A phenylalanine sits on a strand near the C-terminus of the target, UPF0225 protein SAV_6631, with glutamates close by on either side. The binder designed against it was a 115-residue nanobody. All structures here were predicted, and every effect on binding was a computational judgment of the modelled interface, never a measurement.

Target sequence: MSKSRRTRSTSRPTSRPQPASCPCGLPEVYEACCGRFHSGAADAPTAALLMRSRYCAFVRRDEAYLLRTWHPRTRPAEVDFDPRMRWTGLEILGTTEGSAFHSAGTVTFRASYRGGALQERSRFERIGGAWVYVDGEFFE

Starting nanobody: QLQLVESGGGLVQAGGSMRLSCAASRNIGSYNMGWHRQAPGKQRELVAKISRGGTYYADSVKGRFTISRDNTKNTVYLQMNSLKVEDTAVYYCAAGSSGFWRFYWGQGTQVTVSS

The predicted pose of the binder on its target:
């Protein structure tokens, strides 16, 4: 949702809403950002991008994407979404490894929601060339 | 779905002690467990938290409150010592689940500290 454009010439009395930036916090619109991974057009090339795409999947309540990007050893049978959750932002606080040249990595983030925030250090591994979420340490 | 039930609240004189309990309906070993409180007219605030990585305490309760857990009973405790009138609040047990990014809350238990 939330992103960029400019008002056109003053000769038009209309305001046209700008396409929202991807919920993950990167400046691209969803379809050119996390939407590429959700549709299967591409795999996330780093642990940090996978984590952003999973955050967007929580915003959109995309259970299928969350399950298919979950390590088989730790994957739940279903995702227990909080029906009252309203996500308002994501901030990456740090990473270890997780680049295109690594097979494991961590991402520490703060995810904001209406009424609060949560933090997690998430572990990721690459399986068959694709990054998947393993588990994490929830804190704060 | 995880359910949390608090108990142990009530009336206590300032300087006294009280122990709150939070019984969980499932194993809590992989959850971050915590206690929050809400005084009348104030926002809910984190008091104490326990996870595999350790414990955390708000500055207002450090040295007076201790969070602990018993995984065999799926129960989390808050030992509250040297209670002050300012500690009067409804205390809520909370659990956070890694990977699901969801909080579970109990119904709360009233703690009233009289001078």
């Amino acid at each position: 949702m939330s992103k960029s454009r400019r008002t056109r010439s003053t000769s038009r009395p209309t305001s046209r809403p700008q396409p929202a930036s991807c919920p993950c916090g990167l400046p691209e619109v969803y379809e050119a950002c996390c939407g590429r991974f959700h549709s299967g057009a591409a795999d996330a090339p780093t642990a940090a991008l996978l984590m952003r795409s999973r955050y967007c999947a929580f915003v959109r309540r995309d259970e299928a994407y969350l399950l298919r990007t979950w390590h088989p050893r730790t994957r739940p049978a279903e995702v227990d979404f909080d029906p009252r959750m309203r996500w308002t932002g994501l901030e990456i606080l740090g990473t270890t490894e997780g680049s295109a040249f690594h097979s494991a990595g961590t991402v520490t983030f703060r995810a904001s929601y209406r009424g609060g925030a949560l933090q997690e250090r998430s572990r990721f591994e690459r399986i068959g060339g694709a990054w998947v979420y393993v588990d994490g340490e929830f804190f704060e | 779905q995880l359910q949390l039930v608090e108990s142990g609240g009530g009336l206590v004189q300032a300087g006294g002690s009280m122990r709150l309990s939070c019984a969980a309906s499932r194993n809590i070993g992989s959850y971050n467990m915590g206690w929050h409180r809400q005084a009348p007219g104030k926002q809910r605030e984190l008091v104490a938290k326990i996870s595999r990585g350790g414990t955390y305490y708000a500055d207002s309760v450090k040295g007076r409150f201790t969070i602990s857990r018993d995984n065999t009973k799926n129960t989390v405790y808050l030992q509250m010592n040297s209670l002050k009138v300012e500690d009067t609040a409804v205390y809520y047990c909370a659990a956070g689940s890694s990977g699901f990014w969801r909080f579970y809350w109990g119904q709360g238990t009233q703690v009233t500290v009289s001078s």

With each chain numbered sequentially, that phenylalanine is target F138, and it began in contact with binder N32 of CDR1 and F103 of CDR3. Binder W101 lay among target Y55, F58, W87, F109 and L118 and hydrogen-bonded to target E120. Its neighbours F100, R102 and Y104 met a target loop running from P76 to D82. This design was the first template, meaning the best design so far, on which the next mutant was built.

The first mutant combined S98Y, F100P and R102H in CDR3 and was predicted to perform far worse against the target than the template. Binder S98 had hydrogen-bonded to the backbone of target G136, F100 had rested on target P76, V79 and D80, and R102 had formed a salt bridge with target D80. The mutant could not be placed reliably, so its contacts were unknown. Proline may have distorted the loop while removing an aromatic contact, but the three effects could not be separated.

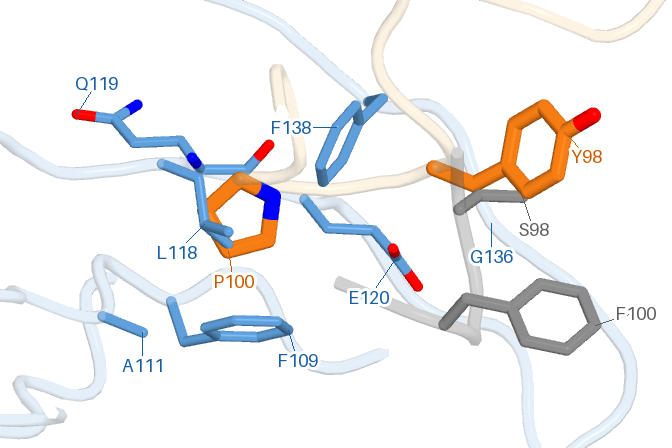
S98→Y and F100→P, laid onto the template's pose near target L118, E120, G136 and F138, with old side chains gray, new ones orange and target residues blue. Only one of the repeated predictions is pictured each time, with dashes for its possible hydrogen bonds; some don't hold up in repeat predictions, and the text doesn't count them.

Following Y31→Q in CDR1, predicted binding was enhanced, and this mutant became the template. Neither tyrosine nor glutamine held a consistent contact with the target. Elsewhere, binder S98 gained packing against target F138, while binder R102 lost its packing against target D80 but kept the salt bridge. The contacts did not explain the gain, which may have been indirect.

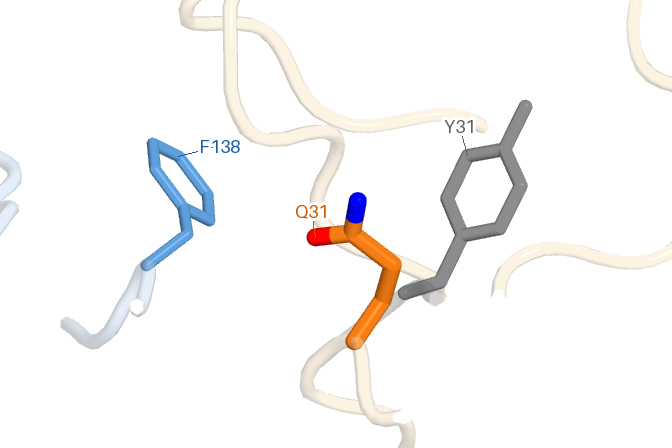
Y31→Q, shown with target F138.

Relative to the template, the mutant carrying N32→V, S97→V and R102→S was expected to bind far worse. Binder N32 had hydrogen-bonded to the backbone of target F138, which S97 only grazed. Binder R102 had paired with target D80, bonded to the backbone of target D80 and F81, and lain against target D82. No dependable binding mode emerged. Valine has no side-chain hydrogen-bonding group and serine lacks arginine's reach and charge, so lost polar contacts were a plausible cause.

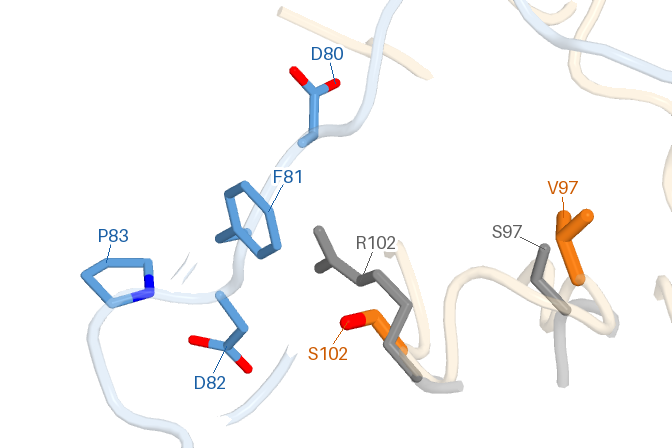
R102→S and S97→V, shown with target D80, F81, D82 and P83.

Together, G96→L, S97→E and S98→I within CDR3 strongly favored binding in the prediction, and all three were carried forward. Where glycine had hardly reached target F138, binder L96 packed against it and target L118. Binder I98 gave up serine's hydrogen bond to target G136 but extended its packing from target G136 and F138 to E120 and E137. Binder E97 stayed marginal. The pose also shifted: binder F103 left target F138, settled on target M85 and Y113, and bonded through its backbone to target D82, while binder F100 and Y104 lost contacts with target D80. Fuller nonpolar coverage of the target's strands probably outweighed these losses, although no mutation was tested alone.

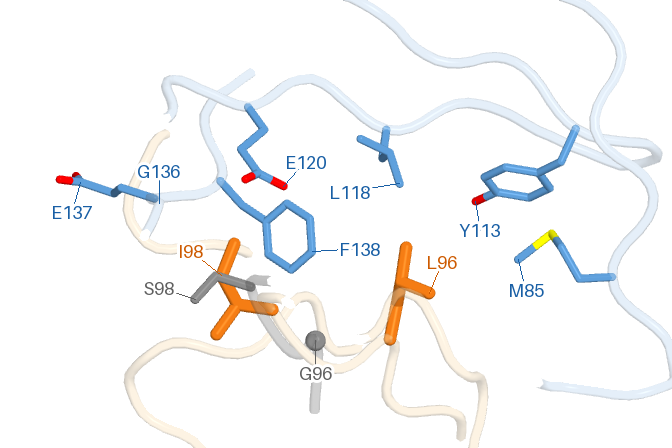
S98→I and G96→L, shown with target L118, E120, G136, E137 and F138.

The predicted affinity of the R52→S, G53→T and R102→H mutant came out ahead, making it the new template. In CDR2, S52 hydrogen-bonded to target E137, where arginine had only packed. Binder T53 turned glycine's faint contacts into packing on target E137 and F139 and a hydrogen bond to the backbone of target F138. In CDR3, H102 bonded to the target backbone at D80 and D82, in place of arginine's bond at F81, and binder Y104 recovered its bond to target D80. Two arginines had gone from beside an acidic surface, suggesting that well-placed hydrogen bonds mattered more here than positive charge.

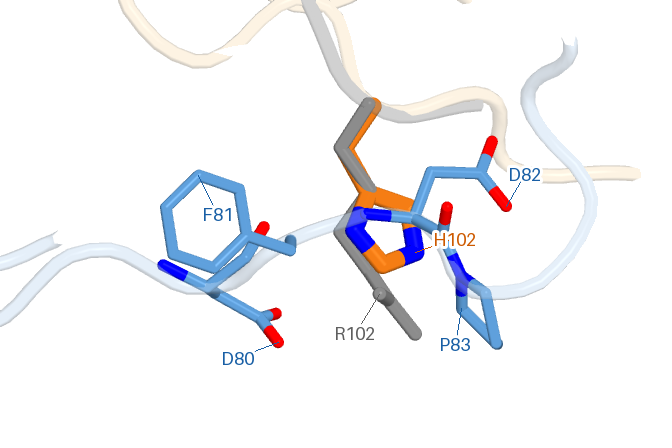
R102→H, shown with the target loop from D80 to P83.

Against the target, the E97→Y form was computed to perform far worse than the template. Both side chains at this CDR3 position merely brushed target F138. Binder F100 and H102 gained contacts with target D80 and F81 respectively, while binder S51 lost its packing on target E140. These small changes did not account for so large a drop.

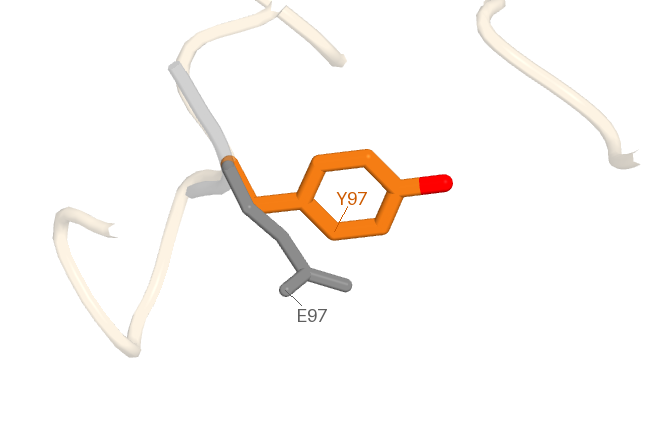
E97→Y, with no target residue near enough to be drawn.

Following I98→W, modelled binding was sharply reduced. Isoleucine had fitted against target E120, G136, E137 and F138. Tryptophan kept only F138 of these and reached toward target Y133 and D135. Binder N32, K49 and S51 all lost contacts with target E140, although binder Y56 gained one. The indole was probably too large for the space beside the strand, and accommodating it seemed to disturb the hold on the target's C-terminus.

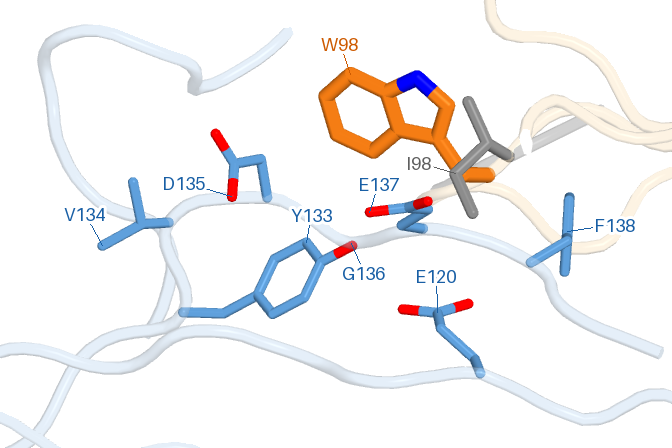
I98→W, shown with target E120 and the stretch from Y133 to F138.

Relative to the template, G54→Y in CDR2 was predicted to bind worse. Glycine had scarcely met target E140, and tyrosine packed against it. However, binder K49 lost its salt bridge and packing with that glutamate, and binder N32 lost its hydrogen bond to it. An aromatic ring was apparently a poor exchange for the charged and polar partners that suit a carboxylate.

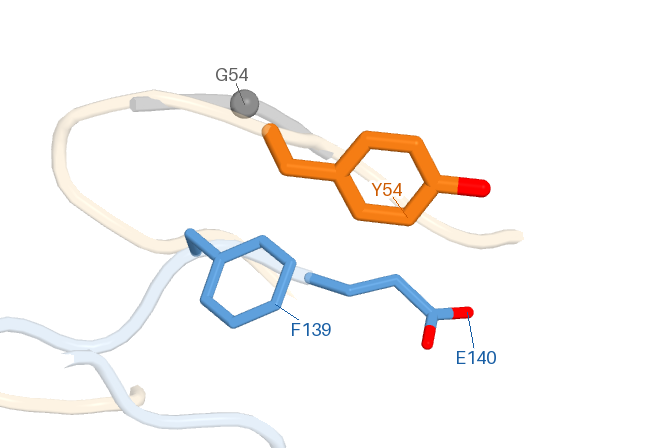
G54→Y, shown with target F139 and E140.

The combination of G29→R in CDR1 with I98→S and H102→F in CDR3 strongly disfavored predicted binding. Position 29 made no lasting target contact in either form. Binder S98 hydrogen-bonded to target E120 and the backbone of target G136, but packed only on target F138. Binder F102 lay along target D80 to P83 without histidine's hydrogen bonds, and binder Y104 lost its bond to target D80. Binder R44 also came close to the like-charged target R84. One reading was that the strand preferred nonpolar bulk and the acidic loop a polar partner, and this mutant reversed both.

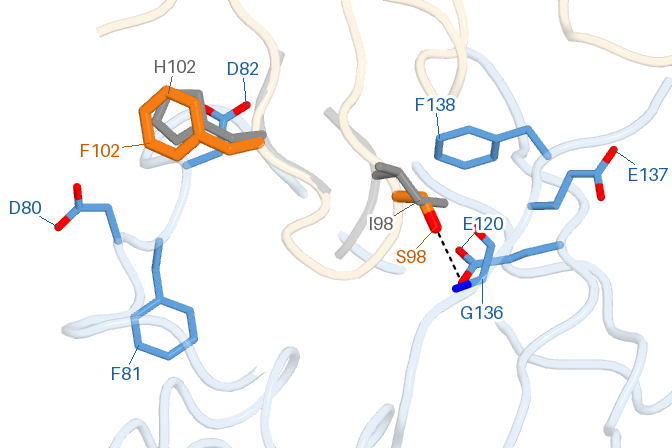
I98→S and H102→F, shown with target D80 to D82, E120 and G136 to F138.

Set against the template, the computed affinity of the N32→Y mutant came out behind. Asparagine at this CDR1 position had packed on target F138 and hydrogen-bonded to target E140. Tyrosine kept the packing but lost the bond, and binder Y104 no longer bonded to target D80. The short amide probably placed a donor where the much longer phenol could not.

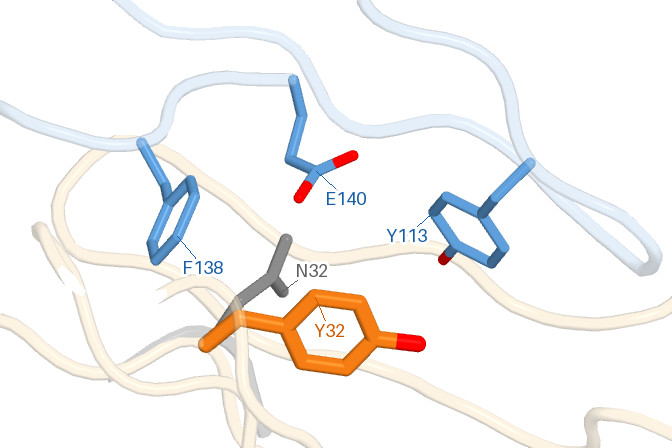
N32→Y, shown with target Y113, F138 and E140.

The form bearing Q31→R, L96→N and F103→L performed far worse than the template in the prediction. Binder Q31 had been peripheral, whereas L96 had covered target L118 and F138, and F103 had rested on target M85 and Y113. The mutant's position on the target was too uncertain to assign contacts. Putting a polar amide against nonpolar side chains and removing an aromatic ring were both likely costs, though a contribution from the arginine could not be excluded.

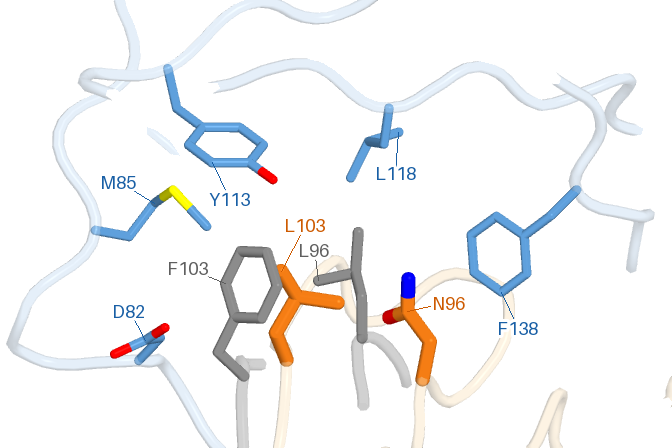
F103→L and L96→N, shown with target M85, Y113, L118 and F138.

Following T53→K, Y56→N and W101→L, expected binding was greatly reduced, and no convincing complex formed. Binder W101 had filled a pocket lined by target Y55, F58, W87, F109, L118 and F138 while bonding to target E120. Leucine is much smaller and cannot donate that hydrogen bond, which made it the leading suspect. The mutant also replaced binder T53, which had engaged target E137 to F139, and Y56, which had only skimmed target E140.

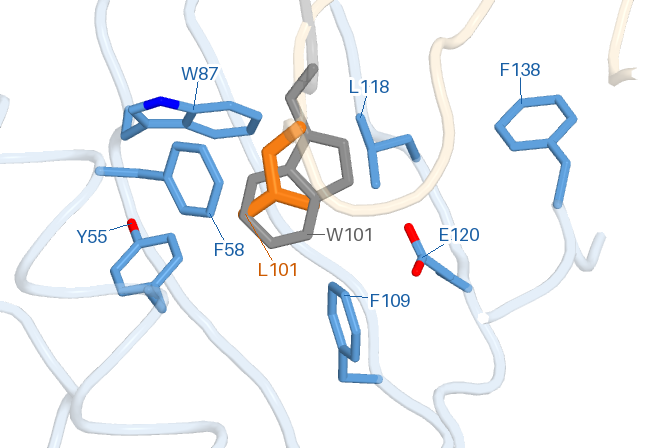
W101→L, shown with target Y55, F58, W87, F109, L118, E120 and F138.

Compared with the template, the S52→N, F100→V and W101→F mutant was predicted to bind far worse. It too lacked a reliable placement. Binder S52 had bonded to target E137, and F100 had lain against target W70, P76 and V79, which valine might struggle to span. Phenylalanine at binder position 101 kept an aromatic ring but lacked the indole's breadth and its NH donor for target E120. Any of these changes could have contributed.

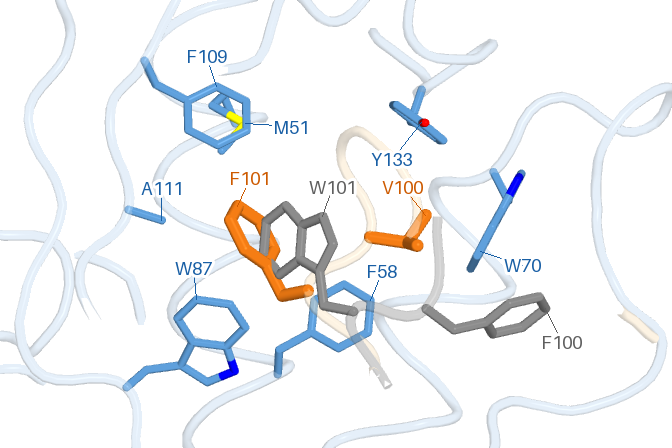
W101→F and F100→V, shown with target F58, W70, W87, F109 and Y133.

S30→R within CDR1 had an essentially neutral influence on modelled binding, so the template kept its serine. That serine had made only glancing contact with target F138, whereas arginine hydrogen-bonded to the backbone of target G136. At the rim of the interface, such a bond may only have repaid the cost of ordering a long, flexible side chain.

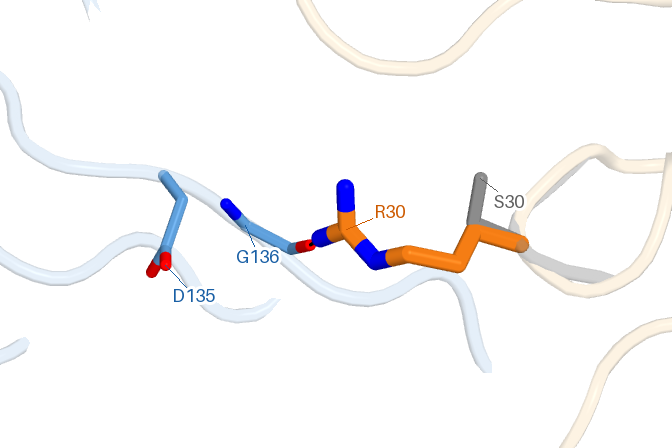
S30→R, shown with target D135 and G136.

The predicted affinity of the CDR2 mutant S51→Y, S52→D and Y56→L fell behind that of the template. Binder S51 had packed on target F138 and E140, while tyrosine lay on target F139 and E140. Binder D52 replaced a hydrogen bond to target E137 with a nearby like charge, and L56 had no consistent contact. Binder N32 and K49 again lost their hold on target E140. Repulsion and the loss of these polar contacts offered a reasonable joint explanation.

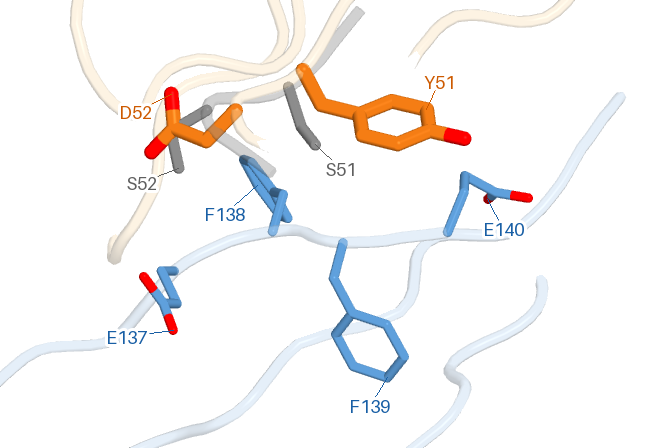
S51→Y and S52→D, shown with target E137 to E140.

Against the target, the G99→L, W101→F and F103→R form was computed to perform far worse than the template and yielded no trustworthy pose. Binder G99 had sat just within reach of target F58, W70 and Y133, where leucine may have crowded the interface or strained the loop. Binder position 101 again lost its indole, and arginine brought a charge to the position that had faced target M85 and Y113. The individual costs remained unresolved.

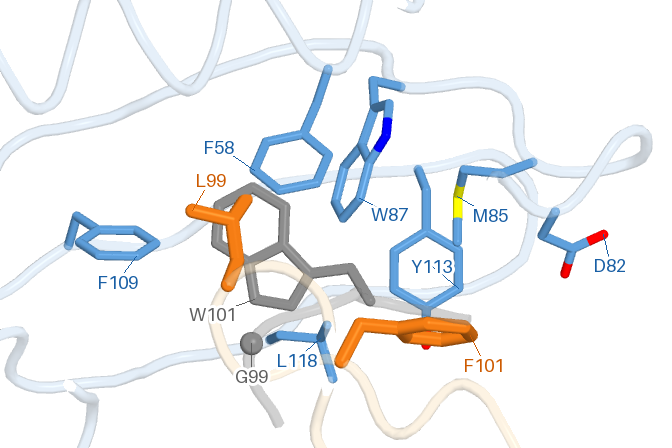
W101→F and G99→L, shown with target F58, W87, F109 and L118.

The best design overall carried Y31→Q, R52→S, G53→T, G96→L, S97→E, S98→I and R102→H. It was predicted to bind far better than the starting nanobody, and its interface was modelled with confidence.

Final nanobody: QLQLVESGGGLVQAGGSMRLSCAASRNIGSQNMGWHRQAPGKQRELVAKISSTGTYYADSVKGRFTISRDNTKNTVYLQMNSLKVEDTAVYYCAALEIGFWHFYWGQGTQVTVSS

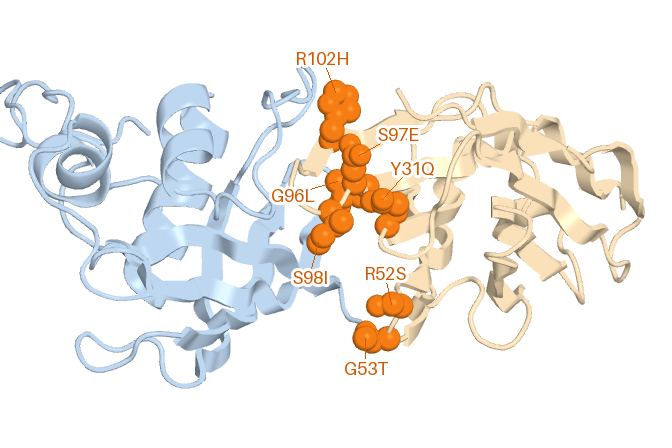
The whole final complex, with the target pale blue, the binder pale orange and the side chains that differ from the start as orange spheres.

The predictions favored a binder with a nonpolar CDR3 core. Binder W101 occupied the aromatic pocket and bonded to target E120, F100 covered target W70, P76 and V79, and F103 covered target M85 and Y113. Every mutant that replaced one of these rings fared far worse, though always alongside other mutations. Medium-sized aliphatic side chains at binder positions 96 and 98 suited the strands around target F138. Around this core, the predictions favored polar partners for the acidic residues: binder H102 and Y104 at the loop bearing target D80 and D82, binder S52 and T53 at target E137, and binder N32 and K49 at target E140. They argued against large aromatics at binder positions 32, 54, 97 and 98, and more tentatively against an acid facing target E137. New packing was not favored in any mutant that gave up the polar contacts to target E140 to obtain it.